# An antibody Fv against a Lysinibacillus DUF4183 domain

The binder covered a largely polar surface of the DUF4183 domain-containing protein from Lysinibacillus, made of loops, strand residues and a short helical turn. All structures and binding outcomes here were predicted from modeled interfaces, not measured.

Target: MSIINHQSNLSKPFLSIPELNKNEQTLFKIPKKATIFEYYSVSDGYKKIFTNNDSLSGYGEQKIQDTENVSLYNLFINGVLQPSATYKIEDEKLILTTDDVPIKGSPIILQMILI

Starting design: VH: EVQLQESGPSLVKPSQTLSLTCSVTGDPIAIYRISWIRKFPGNKLEYMGYILDNGSTNYHPSLKSRISITRDTSKNQYYLQLNSVTTEDTATYYCASNSLFVWGAGTTVTVSS VL: DIVLTQSPATLSVTPGDSVSLSCRASQSVDNFLHWYQQKSHESPRLLIKYASSLQSGIPSRFSGSGSGTDFTLSINSVETEDFGMYFCQQNRDDPWTFGGGTKLEIK

Predicted structure:
Amino acid sequence: MSIINHQSNLSKPFLSIPELNKNEQTLFKIPKKATIFEYYSVSDGYKKIFTNNDSLSGYGEQKIQDTENVSLYNLFINGVLQPSATYKIEDEKLILTTDDVPIKGSPIILQMILI
Amino acid sequence: EVQLQESGPSLVKPSQTLSLTCSVTGDPIAIYRISWIRKFPGNKLEYMGYILDNGSTNYHPSLKSRISITRDTSKNQYYLQLNSVTTEDTATYYCASNSLFVWGAGTTVTVSS
Amino acid sequence: DIVLTQSPATLSVTPGDSVSLSCRASQSVDNFLHWYQQKSHESPRLLIKYASSLQSGIPSRFSGSGSGTDFTLSINSVETEDFGMYFCQQNRDDPWTFGGGTKLEIK
């Protein structure tokens, strides 16, 4: 018989998770202002390891940053976002882990997003 | 940081084999190509050839019959052999990594009787 | 082979002058054109990669421009340490090739 009381009270929501509400606030973090750094390079048709010496100057931040400093990586090869399983970042190097090599002349863009 | 250093004899007699070593120090894991380049008297540069990290080689056509580039990955060393040298092979020899963005200091070889 | 023709062969200038060095390719190399400086008794030093990207540690008075077949290295206000040889190099196609060089010398 509790359903009628719910409706007569202008359908006030039944909130049953006070502990979860506090945990939900913690779990659903309010987004912070993101800072984006971009490393730019170009494929020579063979290399699979890109270092800071391979960077193109004049495009913002050119340093590859290691995982402890970066919340999220996005890698674009010739404008196409790469699955995270196809590369890794170690010792300030971008390492492509697939057998394929980017076509010579393809732009390589590594976005590093810090939150 | 990658560093390259050439070593070998400074004098070689005509008809002998010139043998040079490129030693790599610093961070060699990012190296996928080692190239050999030489500078003649008169300041002309010639790209001689390369060896890739998979062992494949590519040689300038004019040198193909007498050049050999090899490596020893356990020592981080790369080797140039040039057979049957003449006085025209007198030059400063360089190794360079990847896209030629890092060069060794060079070693001058004179071919003379 | 892609032939790179550098001009002039020799350029005599006074410190403080601004100069431009030319490199022309026999066929398009897109932006796969790099500039090196070589002083006496030194190895080549990368100045500009991919036609216009200034290498780290190179003074901003150096700049590069062009694409395809026509490329220019510019030095704004030449300093005494800038005298020496300048080479362009292409790595678009095998075999990789160098230009014949431009000698920058004091007038």

HC and LC mark the binder's heavy and light chains, each numbered sequentially; unmarked residues belong to the target.

## The Lys93 edge and the helical turn

Round 1 made HC p.Asp27Glu, lengthening a CDR-H1 residue that formed a salt bridge with Lys93. Predicted affinity was far lower than for the starting design. No reliable pose emerged, leaving it unclear why a mutation that kept the charge cost so much.

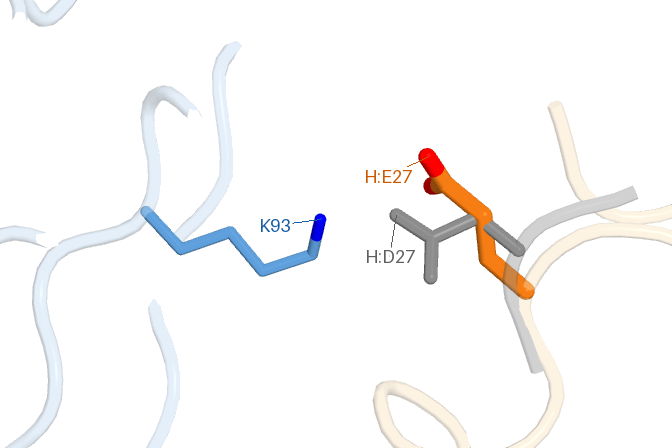
HC p.Asp27Glu beside Lys93, with the old side chain gray, the new one orange and target residues blue. In every panel, a dashed line is a polar contact in that particular model; the description keeps to bonds found in a majority of the models.

Round 2 combined HC p.Ser99Asp with LC p.Lys49Tyr/p.Leu54Ile. HC Ser99 had grazed Asp44, LC Lys49 had hydrogen-bonded to the backbone of Asn53 and Ser55, and the LC Leu54 backbone had bonded to Ser57. The variant was a much poorer predicted binder. It could not be placed with confidence, and no single mutation could be blamed.

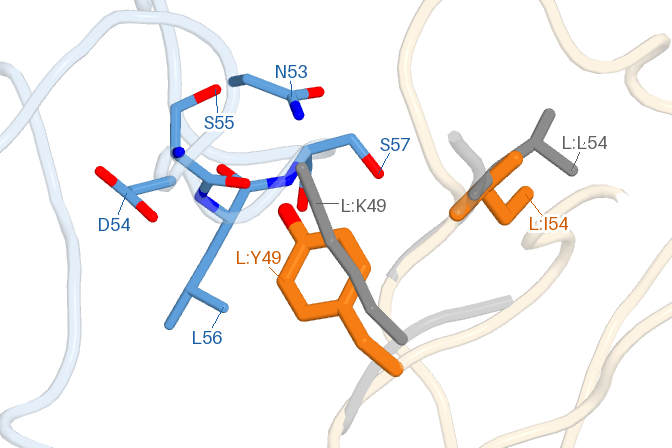
LC p.Lys49Tyr/p.Leu54Ile overlaid on the earlier pose, along Asn53 to Ser57.

## Around Tyr46

In round 3, HC p.Asp27Thr/p.Asp53Gln accompanied LC p.Arg92Gln. HC Asp27 had paired with Lys93, HC Asp53 had packed against and hydrogen-bonded to Tyr46, and the LC Arg92 backbone had bonded to Lys104. By the model, binding became far less likely. The pose was uncertain, though threonine's inability to form the salt bridge may have contributed.

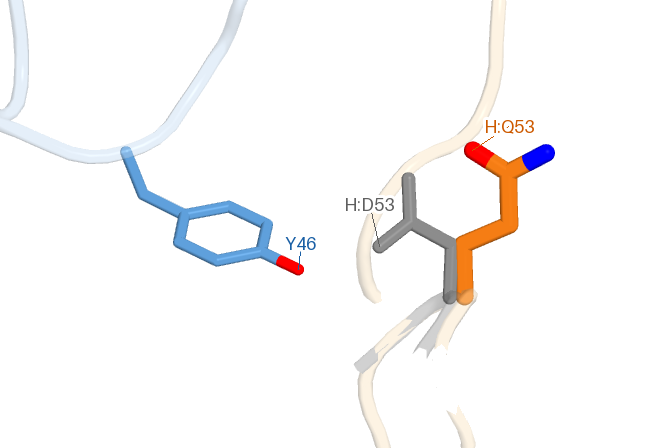
HC p.Asp53Gln overlaid on the earlier pose, beside Tyr46.

Round 4 tested HC p.Asn54His, at a CDR-H2 residue that only brushed Tyr46. Predicted affinity fell sharply. No dependable pose was found, and so faint an original contact did not explain the loss.

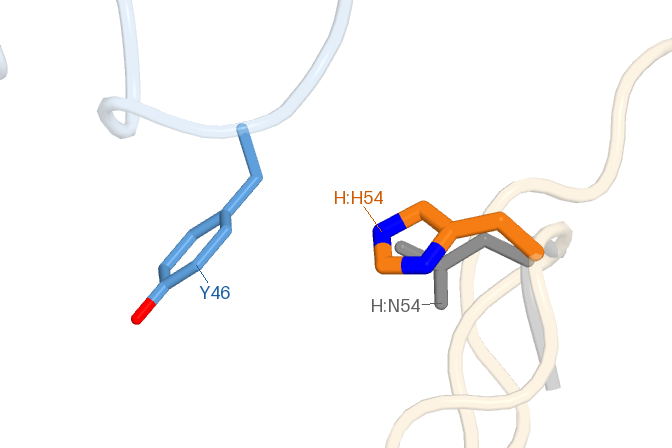
HC p.Asn54His near Tyr46.

HC p.Leu52Ser, in round 5, replaced a leucine lying against Tyr46. This was a far poorer predicted binder, with no settled pose. Serine was probably too small and polar to cover the aromatic ring.

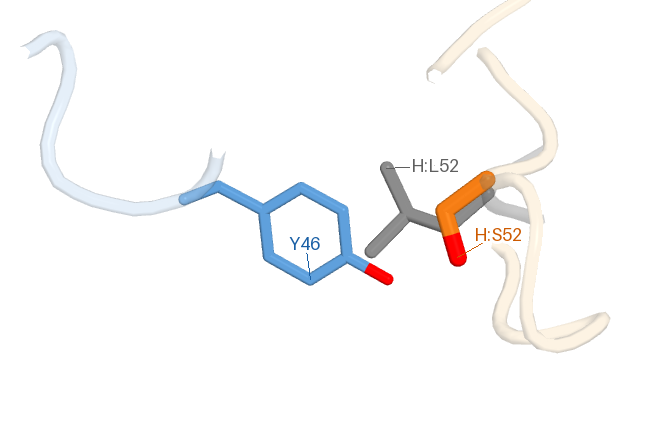
HC p.Leu52Ser overlaid on the earlier pose, next to Tyr46.

Round 6 made HC p.Tyr32Arg/p.Leu52Ile/p.Asn54Ser. HC Tyr32 had hydrogen-bonded to Asp44 and nestled against Asp44, Tyr46 and Lys47; HC Leu52 had rested on Tyr46, which HC Asn54 skimmed. The model rated binding much less likely and offered no trustworthy pose. Losing the well-connected tyrosine was a plausible cause, but was not tested alone.

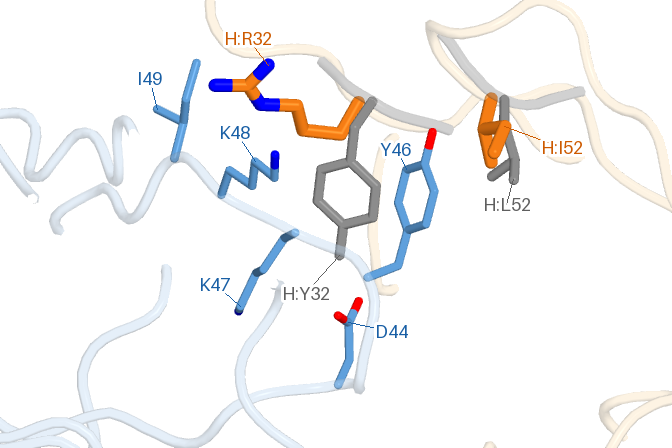
HC p.Tyr32Arg/p.Leu52Ile overlaid on the earlier pose, near Asp44, Tyr46 and Lys47.

## The Thr51 and Leu56 flanks

Round 7 joined HC p.Ala30Thr to LC p.Leu54Ile/p.Arg92Gln. HC Ala30 had scarcely reached Ile49, Thr51 and Lys93, while the LC residues had bonded through their backbones to Ser57 and Lys104. Predicted affinity was higher, and this became the running best.

HC Thr30 packed on Thr51 and Lys93, and both backbone bonds survived. HC Ser99 gained a hydrogen bond to Asp44, and HC Arg33 met Tyr46 as HC Asp53 left it. Threonine may have filled space that alanine left open, although the three mutations shared the credit.

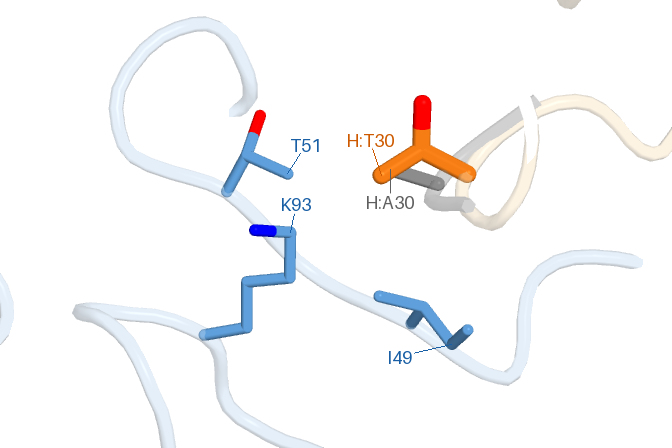
HC p.Ala30Thr among Ile49, Thr51 and Lys93.

In round 8, LC p.Tyr50Arg replaced a CDR-L2 ring that sat on Val42 and Leu56. The result was much less likely to bind, by the model, and lacked a credible pose. A flexible, charged side chain presumably suited this hydrophobic patch poorly.

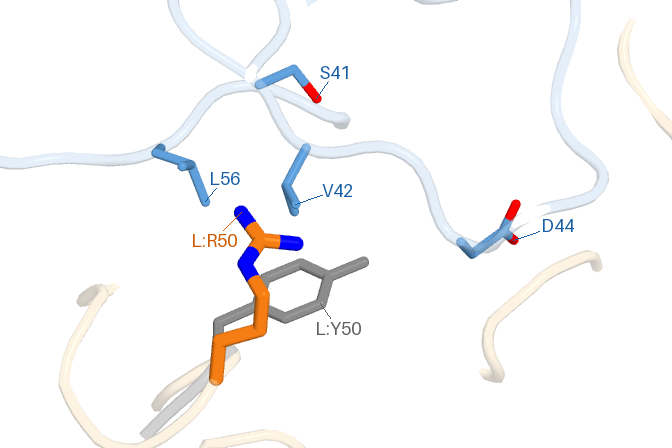
LC p.Tyr50Arg overlaid on the earlier pose, by Val42 and Leu56.

## Asp44 and Lys104

Round 9 brought HC p.Asp27Glu/p.Ser99Asp together with LC p.Lys49Tyr. The old residues had, respectively, paired with Lys93, hydrogen-bonded to Asp44, and bonded to the backbone of Asn53 and Ser55. Predicted affinity was far below that of the running best.

HC Glu27 held no steady contact, and HC Thr30 left Thr51. HC Asp99 formed a salt bridge with Lys47 but lay near the like charges of Asp44 and Asp54. LC Tyr49 kept the backbone bonds and packed along Asn53 to Ser55. Losing the Lys93 pairing while crowding acids together may have outweighed that packing.

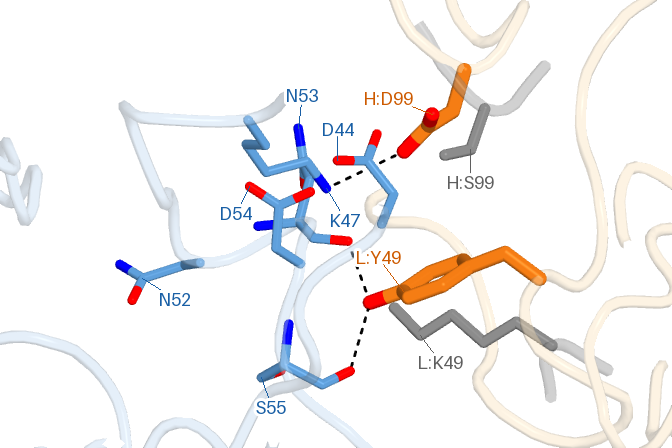
LC p.Lys49Tyr and HC p.Ser99Asp near Asp44, Lys47 and Asn53 to Ser55.

Round 10 paired the same HC p.Asp27Glu/p.Ser99Asp, at the Lys93 and Asp44 contacts, with LC p.Phe32Trp, whose phenylalanine had lain on Lys104 and Gly105. This better predicted binder became the running best.

HC Glu27 now reached Lys93, HC Asp99 had the same charged neighbors as in round 9, and LC Trp32 spanned Asp44 and Lys104. The broader ring may have steadied the interface enough to accommodate both acids, but it was never tried alone.

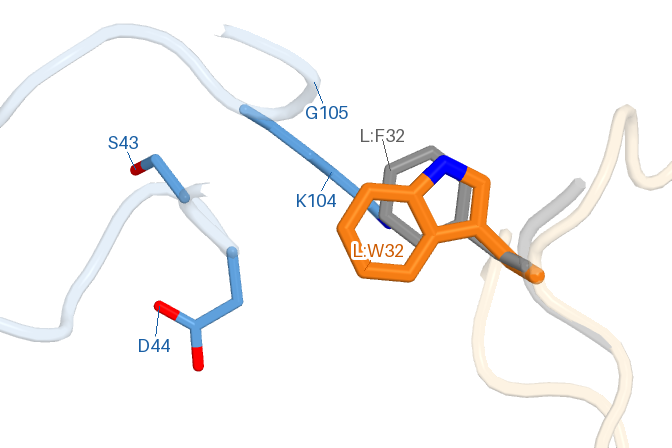
LC p.Phe32Trp with Ser43, Asp44, Lys104 and Gly105.

Round 11 introduced HC p.Asp99Phe and LC p.Trp32Leu/p.Ser53Thr. HC Asp99 had paired with Lys47, LC Trp32 had covered Asp44 and Lys104, and LC Ser53 had touched Leu56 and hydrogen-bonded to Ser57. Predicted affinity dropped steeply, and no pose was convincing. Shrinking the tryptophan or pushing a phenyl ring among charges could each have hurt.

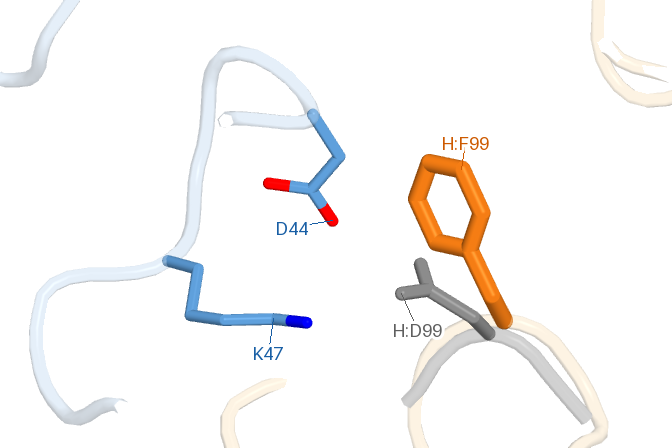
HC p.Asp99Phe overlaid on the earlier pose, near Asp44 and Lys47.

For round 12, HC p.Glu27Asp came with LC p.Asn91Phe/p.Gln92Glu. HC Glu27 had paired with Lys93, and both CDR-L3 residues had bonded to Lys104 through their backbones. The variant was a far poorer predicted binder.

LC Phe91 packed on Asp44 and LC Glu92 added a salt bridge to Lys104, but the pose shifted. HC Asp27 kept Lys93 while nearing Asp91, HC Thr30 lost its packing, and HC Tyr32 lost its Asp44 hydrogen bond. The new contacts apparently came at the expense of CDR-H1.

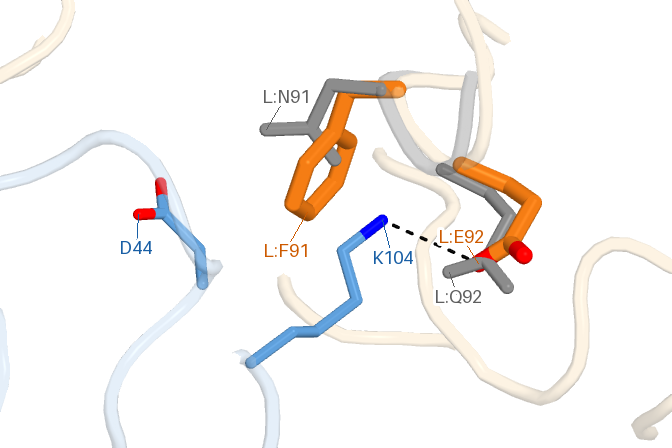
LC p.Asn91Phe/p.Gln92Glu by Asp44 and Lys104, with the old binder overlaid on the new pose.

## The stretch from Asn52 to Glu61

Round 13 made LC p.Ser56Asn, where serine had lightly touched Glu61. Predicted affinity was essentially unchanged, and the running best stayed. The asparagine hydrogen-bonded to the Asn52 backbone, perhaps gaining little over bonding to water.

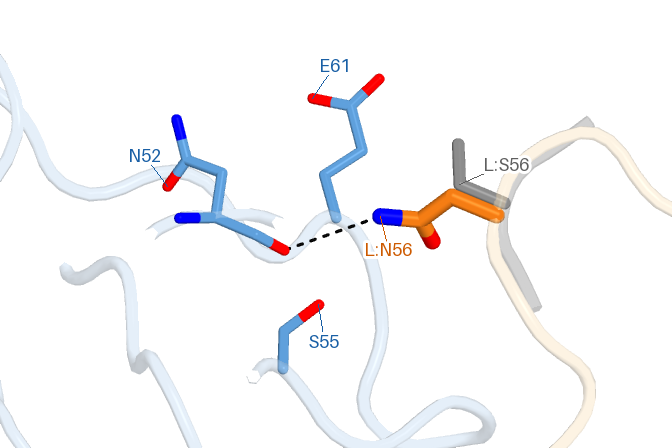
LC p.Ser56Asn near Asn52, Ser55 and Glu61.

Round 14 tested LC p.Lys49Tyr alone, at the framework lysine that bonded to the backbone of Asn53 and Ser55. The model judged this variant more likely to bind, making it the running best.

LC Tyr49 packed on Asp54 and Ser55 and kept the Ser55 bond. LC Trp32 extended onto Val42 and Ser43, and HC Asp99 settled against Asp44, away from Asp54. A ring probably fitted the helical turn more snugly than lysine. Its presence in rounds 2 and 9 showed how much the accompanying residues mattered.

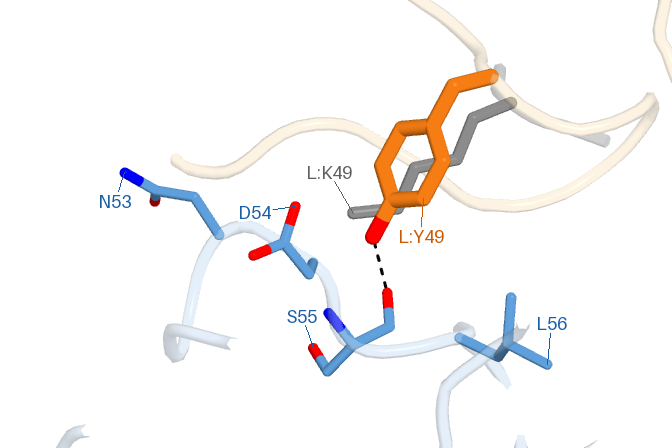
LC p.Lys49Tyr against Asn53 to Leu56.

Round 15 made LC p.Tyr49Asn/p.Tyr50His/p.Ser56Ala. The tyrosines had covered Asp54 and Ser55, and Val42 and Leu56, respectively; the serine had brushed Asn53. Predicted affinity was much lower.

LC His50 still packed on Val42 and Leu56, and LC Ala56 still brushed Asn53, but LC Asn49 only grazed the turn. HC Tyr32 and HC Asp99 stopped packing on Asp44. Losing the ring at LC 49 seemed the likeliest cause.

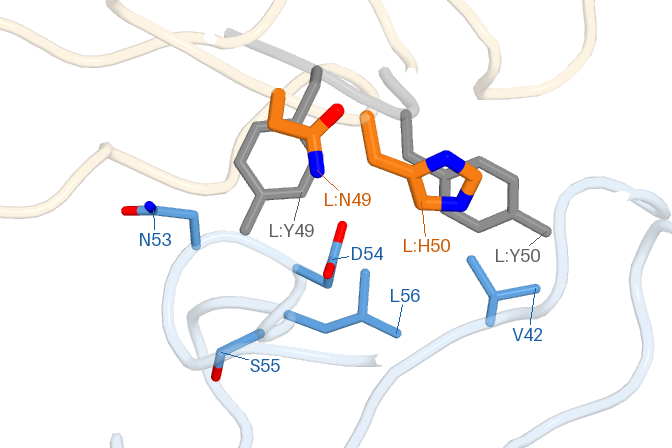
LC p.Tyr49Asn/p.Tyr50His with Val42 and Asn53 to Leu56.

Round 16 combined HC p.Tyr50Pro with LC p.Tyr49Phe/p.Ser52Phe. HC Tyr50 had skimmed Tyr46, LC Tyr49 had packed on the turn and bonded to the Ser55 backbone, and LC Ser52 had grazed Ser57. The outcome was a better predicted binder and a new running best.

LC Phe49 still packed on Asp54, suggesting that the hydroxyl was dispensable. LC Phe52 just reached Ser57 and Tyr59, and HC Pro50 made no lasting contact. These contacts did not account for the gain.

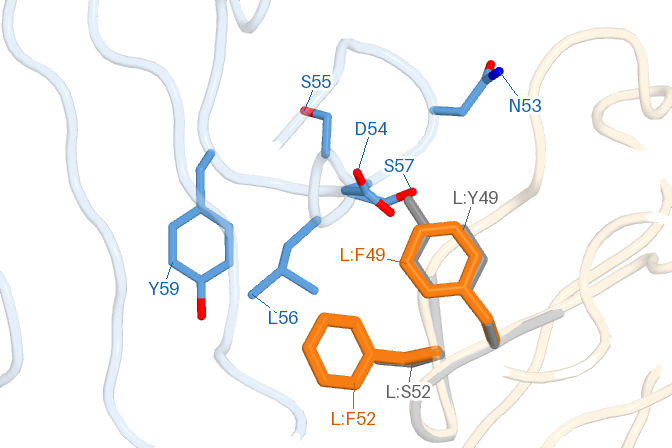
LC p.Tyr49Phe/p.Ser52Phe along Asn53 to Ser57 and Tyr59.

## The whole interface

The round 16 design was the overall best, with a confidently modeled interface and far higher predicted affinity than the start. It carried HC p.Asp27Glu/p.Ala30Thr/p.Tyr50Pro/p.Ser99Asp and LC p.Phe32Trp/p.Lys49Phe/p.Ser52Phe/p.Leu54Ile/p.Arg92Gln.

Final design: VH: EVQLQESGPSLVKPSQTLSLTCSVTGEPITIYRISWIRKFPGNKLEYMGPILDNGSTNYHPSLKSRISITRDTSKNQYYLQLNSVTTEDTATYYCASNDLFVWGAGTTVTVSS VL: DIVLTQSPATLSVTPGDSVSLSCRASQSVDNWLHWYQQKSHESPRLLIFYAFSIQSGIPSRFSGSGSGTDFTLSINSVETEDFGMYFCQQNQDDPWTFGGGTKLEIK

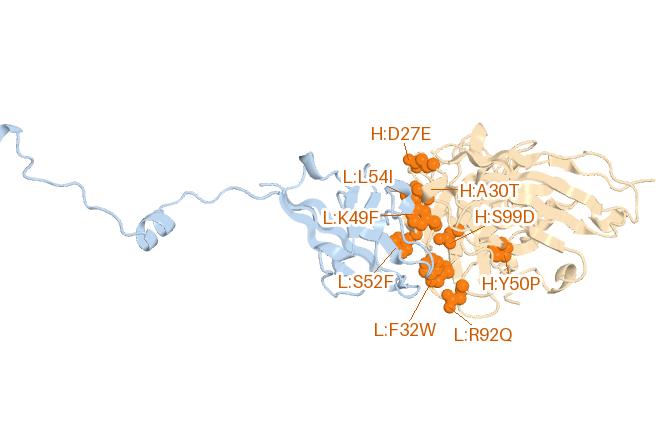
The final complex, with the target pale blue, the binder pale orange and mutated side chains as orange spheres.

The predictions favored aromatic cover across this surface: HC Tyr32 on Asp44, Tyr46 and Lys47; LC Trp32 on Val42 to Asp44 and Lys104; LC Tyr50 on Val42 and Leu56; and tyrosine or phenylalanine at LC 49 on Asp54. They also favored leucine at HC 52 against Tyr46, and an acid at HC 27 with threonine at HC 30 beside Lys93. Backbone bonds from LC 54 to Ser57 and from LC 92 to Lys104 tolerated side-chain changes, whereas HC Glu27 and HC Asp99 featured in gains only alongside LC Trp32.

By the same predictions, the things to avoid were small polar residues at HC 52 or LC 49, arginine at LC 50, histidine at HC 54, and added CDR-L3 contacts that pulled CDR-H1 out of place.